# Reading a nanobody interface on a HAD-superfamily hydrolase

The surface this nanobody covers combines strand residues, a neighbouring loop and flanking helices, with hydrophobic side chains lying among charges of both signs. It belongs to a HAD-superfamily hydrolase (subfamily IA, variant 3) from Oscillospiraceae, and the sequence shown may be one domain of that protein.

Target: MIKAVAFDMDGVLFDTERISKSTWTQVGKEWNLPGVESLLNRAMGLNYEDTRTLFFKKYGKNFLYDDFRTRCSEIFDGELLKEGLPMKPGVLEILSYLKEAKIPVALSTSTRRVKTIAHLKQAGIEDYFEVVVTGDTVKHSKPNPEIYCNTCRALGTAPQETIAIEDSPNGLQSARRAGMFVVMIPDQVAPNKELEPFYDRVFKSLIDLKEWLCTDAFE

Starting nanobody, 125 residues: QVQLVESGGGSVQAGGSLRLSCAASGSISDFDNLGWFRQAPGKEREGVAALVTSKGRTYYADSVKGRFTVSLDNAKNTVYLQMNSLKPEDTALYYCAAQPRGIIIARVDFLADYWGQGTQVTVSA

The predicted pose of the binder on its target:
């Protein structure tokens, strides 16, 4: 019996992983950083500090990580000013459905608190989320289950009764390790055999997930 | 560590008013959830009023809506509960409660990490 739904933000609600990937690639070229694309793939789902650790391992502890991220943020914010905050298909439809069904909804994101709140307000969807857990509040990033354990605790629901909706390998593993019912909505990474142990369902979009929830999800 | 200390409780006649204060030893402005709970004799603790700072929103139990107001004074590092039109049913031990940044719970019955010792409110008929 499903009692709640927890959404990841980037790559699930917002088409922002695409913009981040473009941004990091651009700054990587500006700074002549070999292998930054590979590092980006490993960083999906990590918070700011755990991503710093990846950069230090790759480029050394004297790497100007804060300056790199500041430059990335400038480009990222510029893109949002030009095109607005891009929503994934089906966000409003699934959130409206869950509200009508009286199913509590949480957001569980590796993104920092300030940016998370700003994105939710800009998109006009903040009021759908009864619980918001952000990345600057956990000691350990995805794939550690901490963020999802915190989310279930805040919702007051058992992990086994809570759906997690994720797009990334780190996020899928995090939710699985927390004991949740895990749904993959692919964004930058396709489903594959290595990921199969970490999700219970995969849907092409939130539109398809909503259709499943309406007909047969709560078995 | 944050300590929460309530004051302003006491005895009052039905229809009267009281203002509870909750002073924090730490930076209370850094909490996402702030509020008040109460526990009447023989009953479970219940949320009374909550303030979610990121949303600028307040939430109230149905039994107190329109009579109670929660507010925050950042300069004084103090959370208030203004209680008007008090009823005997409001008699309880009232607790100040807070949840630190990063876990936002938009409901009156929020999960709290920090609790005060409580202040007694007694409303006589």
């Amino acid at each position: 019996m499903i009692k709640a739904v927890a959404f990841d933000m980037d790559g699930v609600l917002f088409d922002t992983e695409r913009i981040s990937k473009s941004t990091w690639t651009q700054v990587g070229k500006e700074w002549n950083l070999p292998g930054v694309e590979s590092l980006l793939n490993r960083a999906m789902g990590l918070n700011y500090e755990d991503t710093r650790t990846l950069f230090f391992k790759k480029y050394g502890k004297n790497f100007l990580y804060d300056d790199f991220r500041t430059r990335c943020s400038e480009i990222f914010d510029g893109e949002l000013l030009k095109e607005g905050l891009p929503m994934k298909p089906g966000v409003l439809e699934i959130l409206s459905y869950l509200k009508e069904a009286k199913i509590p909804v949480a957001l569980s994101t590796s993104t920092r608190r300030v940016k998370t709140i700003a994105h939710l307000k800009q998109a006009g969807i903040e009021d759908y989320f009864e619980v918001v857990v952000t990345g600057d509040t956990v000691k350990h990033s995805k794939p550690n289950p901490e963020i999802y354990c915190n989310t279930c605790r805040a919702l007051g629901t058992a992990p086994q009764e809570t759906i997690a909706i994720e797009d990334s390998p780190n996020g899928l593993q995090s939710a699985r390790r927390a004991g949740m019912f895990v749904v993959m909505i692919p964004d930058q990474v396709a489903p594959n055999k290595e990921l199969e142990p970490f999700y219970d369902r995969v849907f092409k979009s939130l539109i398809d997930l909503k259709e499943w929830l309406c007909t047969d999800a709560f078995e | 560590q944050v300590q929460l200390v309530e004051s302003g409780g006491g005895s009052v006649q039905a229809g009267g008013s009281l203002r509870l204060s909750c002073a924090a030893s730490g930076s209370i402005s850094d909490f996402d959830n702030l509020g008040w709970f109460r526990q009447a004799p023989g009953k479970e603790r219940e949320g009374v009023a909550a303030l979610v700072t990121s949303k600028g929103r307040t939430y109230y139990a149905d039994s107190v809506k329109g009579r109670f107001t929660v507010s925050l004074d950042n300069a004084k590092n103090t959370v208030y509960l203004q209680m008007n039109s008090l009823k005997p049913e409001d008699t309880a031990l009232y607790y100040c409660a807070a949840q630190p940044r990063g876990i936002i719970i938009a409901r009156v019955d929020f999960l709290a990490d920090y609790w005060g010792q409580g202040t007694q409110v007694t409303v006589s008929a």

Numbering runs sequentially along each chain, without an antibody scheme. All structures and effects on binding here are computational predictions, not measurements. Each step makes substitutions in the parent, the best design so far, and is compared with it.

## 1. What happens with G102L and A106R?

Result: The modelled interface deteriorates sharply. In the parent, both CDR3 residues make backbone-to-backbone hydrogen bonds, G102 with target T134 and A106 with target E130, against which it also packs. The variant cannot be placed with confidence. Larger side chains may obstruct this close approach, though either substitution could be responsible.

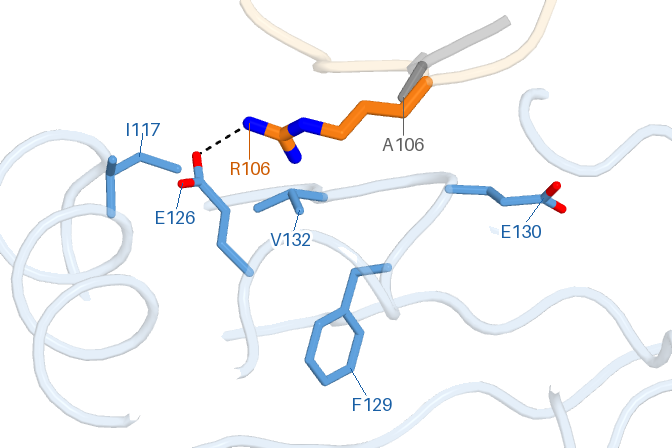
A106R near target E126, F129 and E130, with the old side chain gray, the new one orange and target residues blue. Here and below, any dashes link polar atoms that lie close in one sampled model; the text goes by what most predictions agree on, which may be fewer bonds.

## 2. What does K55R do in CDR2?

Result: The modelled interaction gets stronger. Binder K55 packs against target E126 and hydrogen-bonds to the backbone of F129. Arginine keeps these contacts while adding a salt bridge to E126 and a hydrogen bond to its backbone. Its broad guanidinium group probably suits a spot offering both a carboxylate and backbone oxygens. K55R joins the parent.

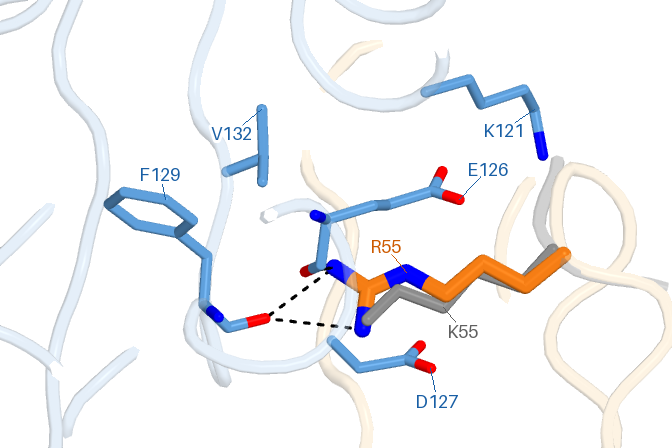
K55R beside target E126, D127 and F129.

## 3. How do D32E and I104Y fare together?

Result: This pair is predicted to be strongly deleterious. In the parent, CDR1 residue D32 forms a salt bridge with target R113. I104 in CDR3 rests on target I117 and V132 and pairs its backbone with V132. No reliable pose emerges for the variant. Tyrosine may be too bulky here, but this step cannot separate the substitutions.

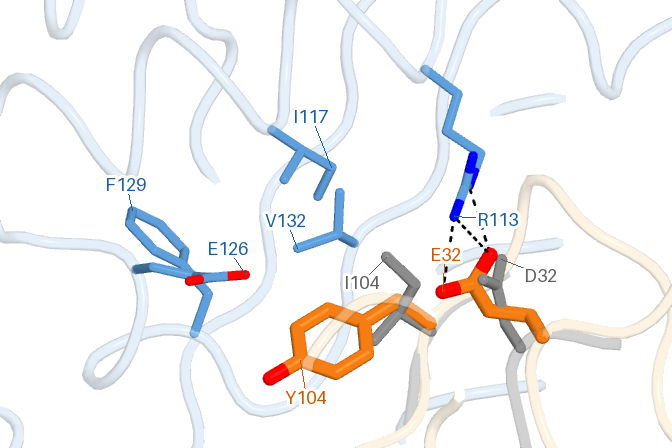
I104Y and D32E with target R113, I117 and V132.

## 4. What about G102L with A106L?

Result: The variant is predicted to bind much more weakly. As in step 1, the model finds no convincing arrangement to replace the parent's backbone bonds to target T134 and E130. G102L is common to both steps and glycine's flexibility may matter, but position 106 also grows each time, so the cause stays open.

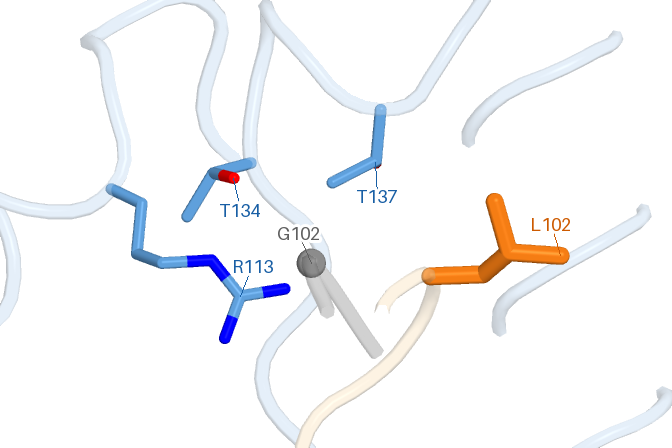
G102L near target R113, T134 and T137.

## 5. How does R57K affect CDR2?

Result: The substitution is predicted to be neutral. Lysine forms the salt bridge to target D127 that arginine made, suggesting that either positive side chain serves. The parent keeps R57.

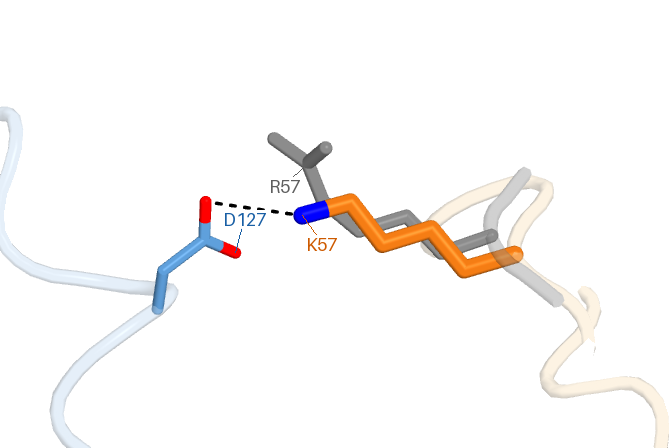
R57K opposite target D127.

## 6. What follows from R107G in CDR3?

Result: The modelled interaction gets much weaker. Binder R107 packs against target E130, forms a salt bridge with it and hydrogen-bonds to the backbone of A154. Glycine has no side chain to do this and makes no lasting contact. Binder L111 gains packing against A154, apparently too little to compensate.

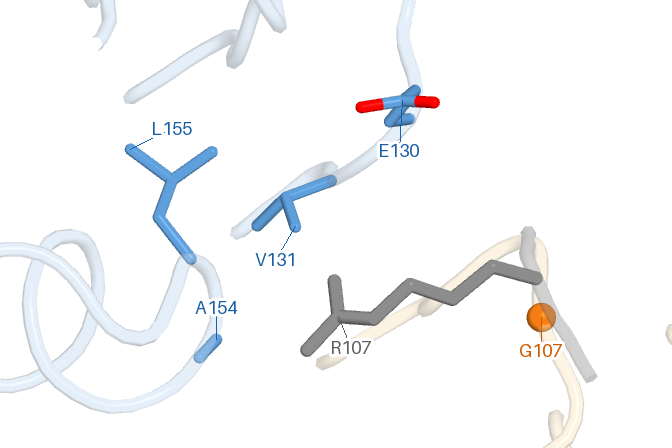
R107G with target E130, V131 and A154.

## 7. What if R57K accompanies R107G?

Result: Again the modelled interface deteriorates greatly. Binder K57 maintains the bridge to target D127, while G107 gives up the contacts with E130 and A154. The single substitutions in steps 5 and 6 point to R107G as the cause.

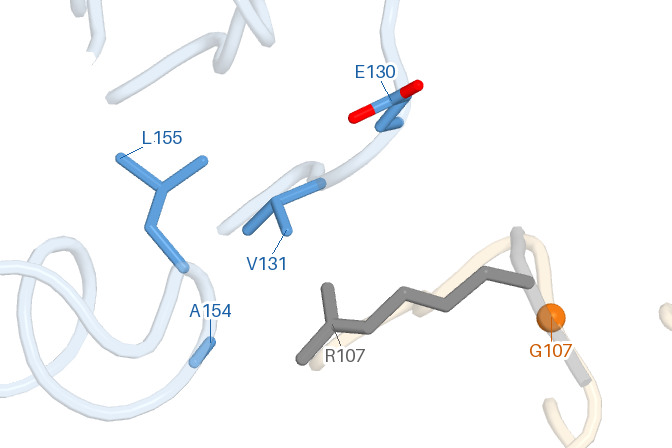
R107G near target E130, A154 and L155.

## 8. What do S54K and I104F do?

Result: Together they are predicted to be highly deleterious. The parent's S54, in CDR2, hydrogen-bonds through its backbone to target K121, and I104 sits against I117 and V132. The variant's placement is uncertain. Lysine might repel K121, or the aromatic ring might crowd the hydrophobic patch; neither substitution is tested alone.

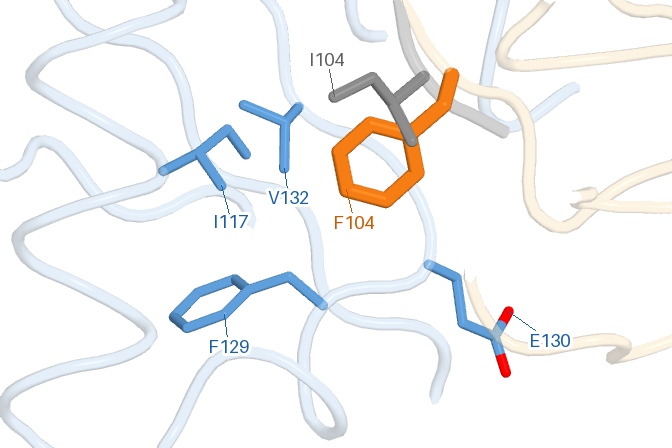
I104F near target I117, F129 and V132.

## 9. What is the effect of I105R?

Result: Predicted binding becomes far weaker. I105 in CDR3 packs against target A154, and with arginine the model no longer settles on a trustworthy pose. A long, charged side chain is probably a poor match for this small nonpolar contact.

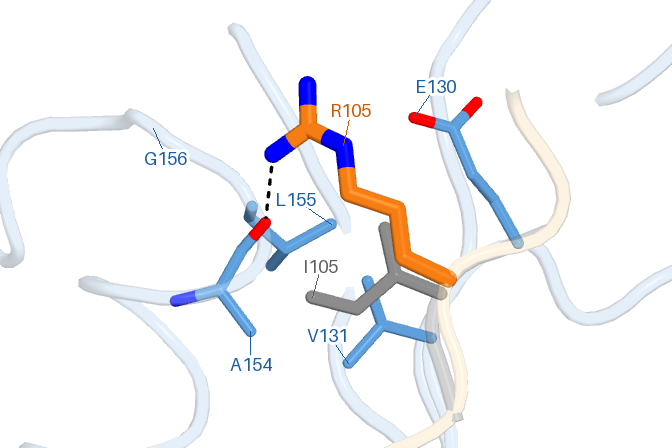
I105R among target V131, A154 and L155.

## 10. How does L111T change CDR3?

Result: The modelled interface is essentially unchanged in quality. Leucine packs against target R153, whereas the shorter threonine only grazes R153 and A154. Binder I103 meanwhile gains packing against target T137. Leucine's contact seems dispensable, or its loss is offset. The parent retains L111.

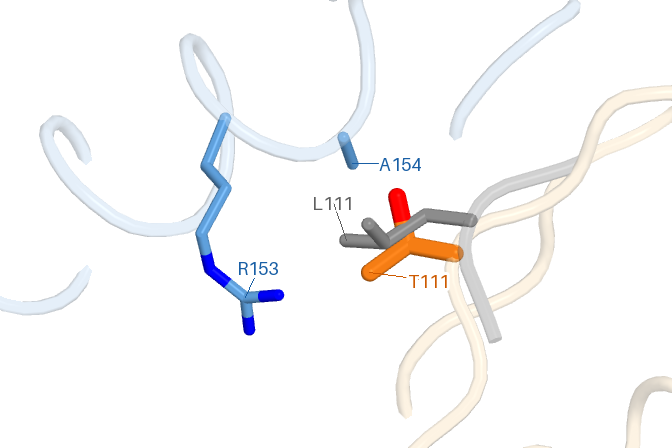
L111T beside target R153 and A154.

## 11. What happens with R107I?

Result: This substitution is predicted to be severely deleterious. Isoleucine can reproduce neither arginine's salt bridge to target E130 nor its hydrogen bond to A154, and the resulting pose is unreliable. Alongside the glycine result, this suggests that the position needs arginine's reach and polar tip.

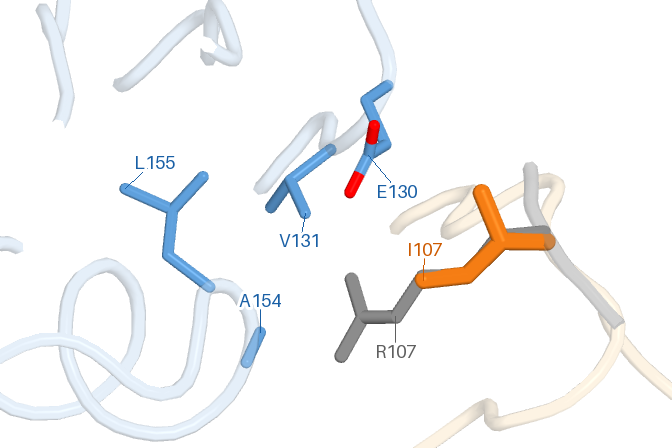
R107I overlaid on the parent's pose, with target E130, V131 and A154.

## 12. What does S54A do?

Result: The modelled interaction gets weaker. Alanine removes the serine hydroxyl, yet the binder's backbone hydrogen bond to target K121 persists. The contacts do not explain the decline.

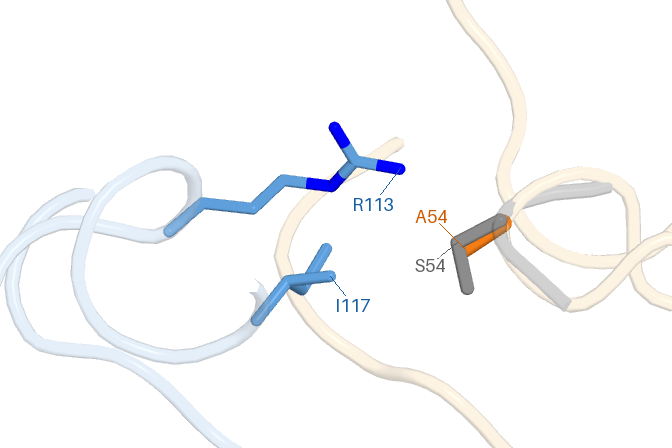
S54A near target R113 and I117.

## 13. How does R57K fare with D109N?

Result: The modelled interface improves. Binder K57 preserves the bridge to target D127, and CDR3 position 109 has no stable target contact before or after. Elsewhere, binder D113 gains a salt bridge with target R153. Since R57K alone was neutral, removing the charge at 109 may help indirectly, by itself or in combination. Both substitutions are carried forward.

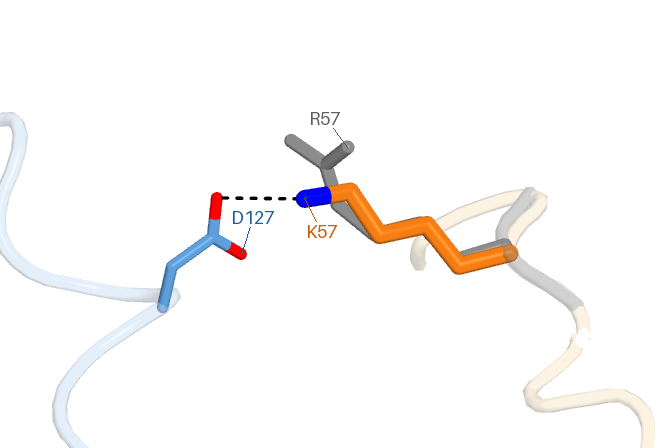
R57K with target D127.

## 14. What comes of L111D?

Result: The variant is predicted to bind more weakly. Aspartate trades leucine's packing against target R153 for a salt bridge with it. As threonine was tolerated, the charge may be the problem: it is costly to strip of water and could compete with binder D113 for R153. The parent stays as it is.

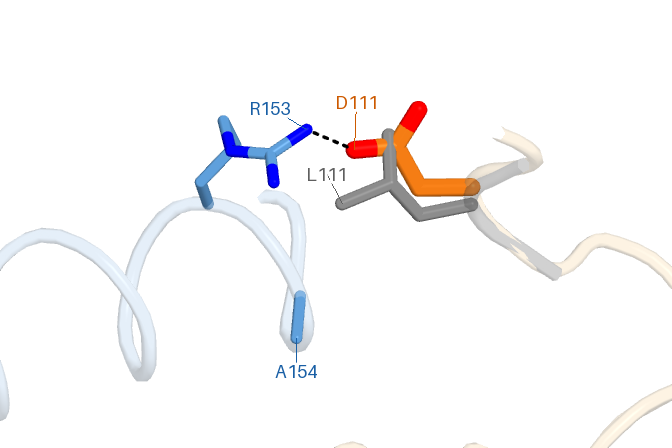
L111D next to target R153 and A154.

## 15. What does D32E do on its own?

Result: The substitution is predicted to be beneficial. Glutamate keeps the salt bridge to target R113, and its extra length may allow better geometry. Binder G102 switches its backbone hydrogen bond from target T134 to R113, R107 regains packing against E130, and binder D113 loses its bridge to R153. D32E is kept, and its success makes I104Y the likelier problem in step 3, although the parents differ.

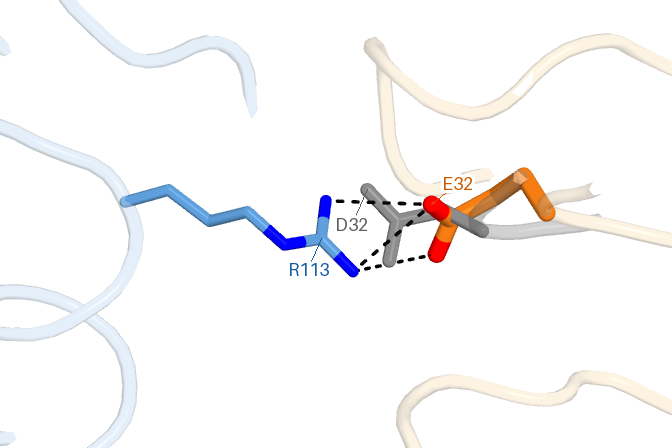
D32E facing target R113.

## The resulting design

The best design carries D32E, K55R, R57K and D109N. Its interface is confidently modelled, and it is predicted to bind much more tightly than the starting nanobody.

Final sequence: QVQLVESGGGSVQAGGSLRLSCAASGSISDFENLGWFRQAPGKEREGVAALVTSRGKTYYADSVKGRFTVSLDNAKNTVYLQMNSLKPEDTALYYCAAQPRGIIIARVNFLADYWGQGTQVTVSA

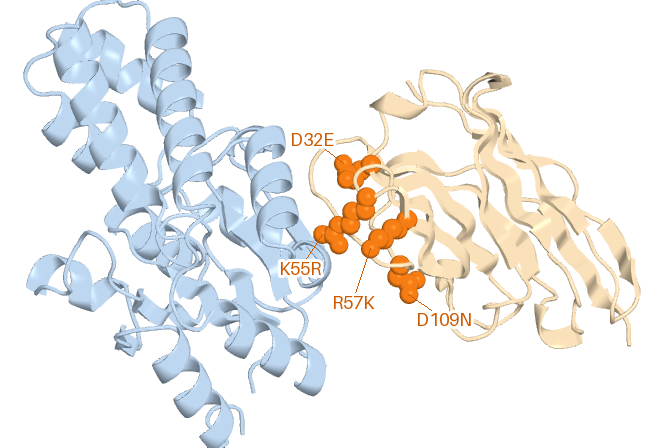
The whole final complex, with the target pale blue, the binder pale orange and side chains that differ from the start as orange spheres.

## What this target wants

The predictions favor a CDR3 that lies closely along the target's E130 to V133 stretch. Binder I104 and A106 pair their backbones with V132 and E130, while I103, I104 and I105 supply aliphatic packing against V133, I117, V132 and A154.

Around this core, the models favor matched charges: arginine at binder 107 for target E130 and the A154 backbone, arginine at 55 for E126 and the F129 backbone, lysine or arginine at 57 for D127, and glutamate at 32 for R113. Serine is preferred to alanine at 54, and asparagine at 109 is favored alongside K57.

The predictions argue against glycine or isoleucine at 107, arginine at 105, and aspartate at 111, where leucine or threonine serves. Enlarging G102 and A106 or placing an aromatic at 104 also looks risky, though those substitutions appear only in pairs.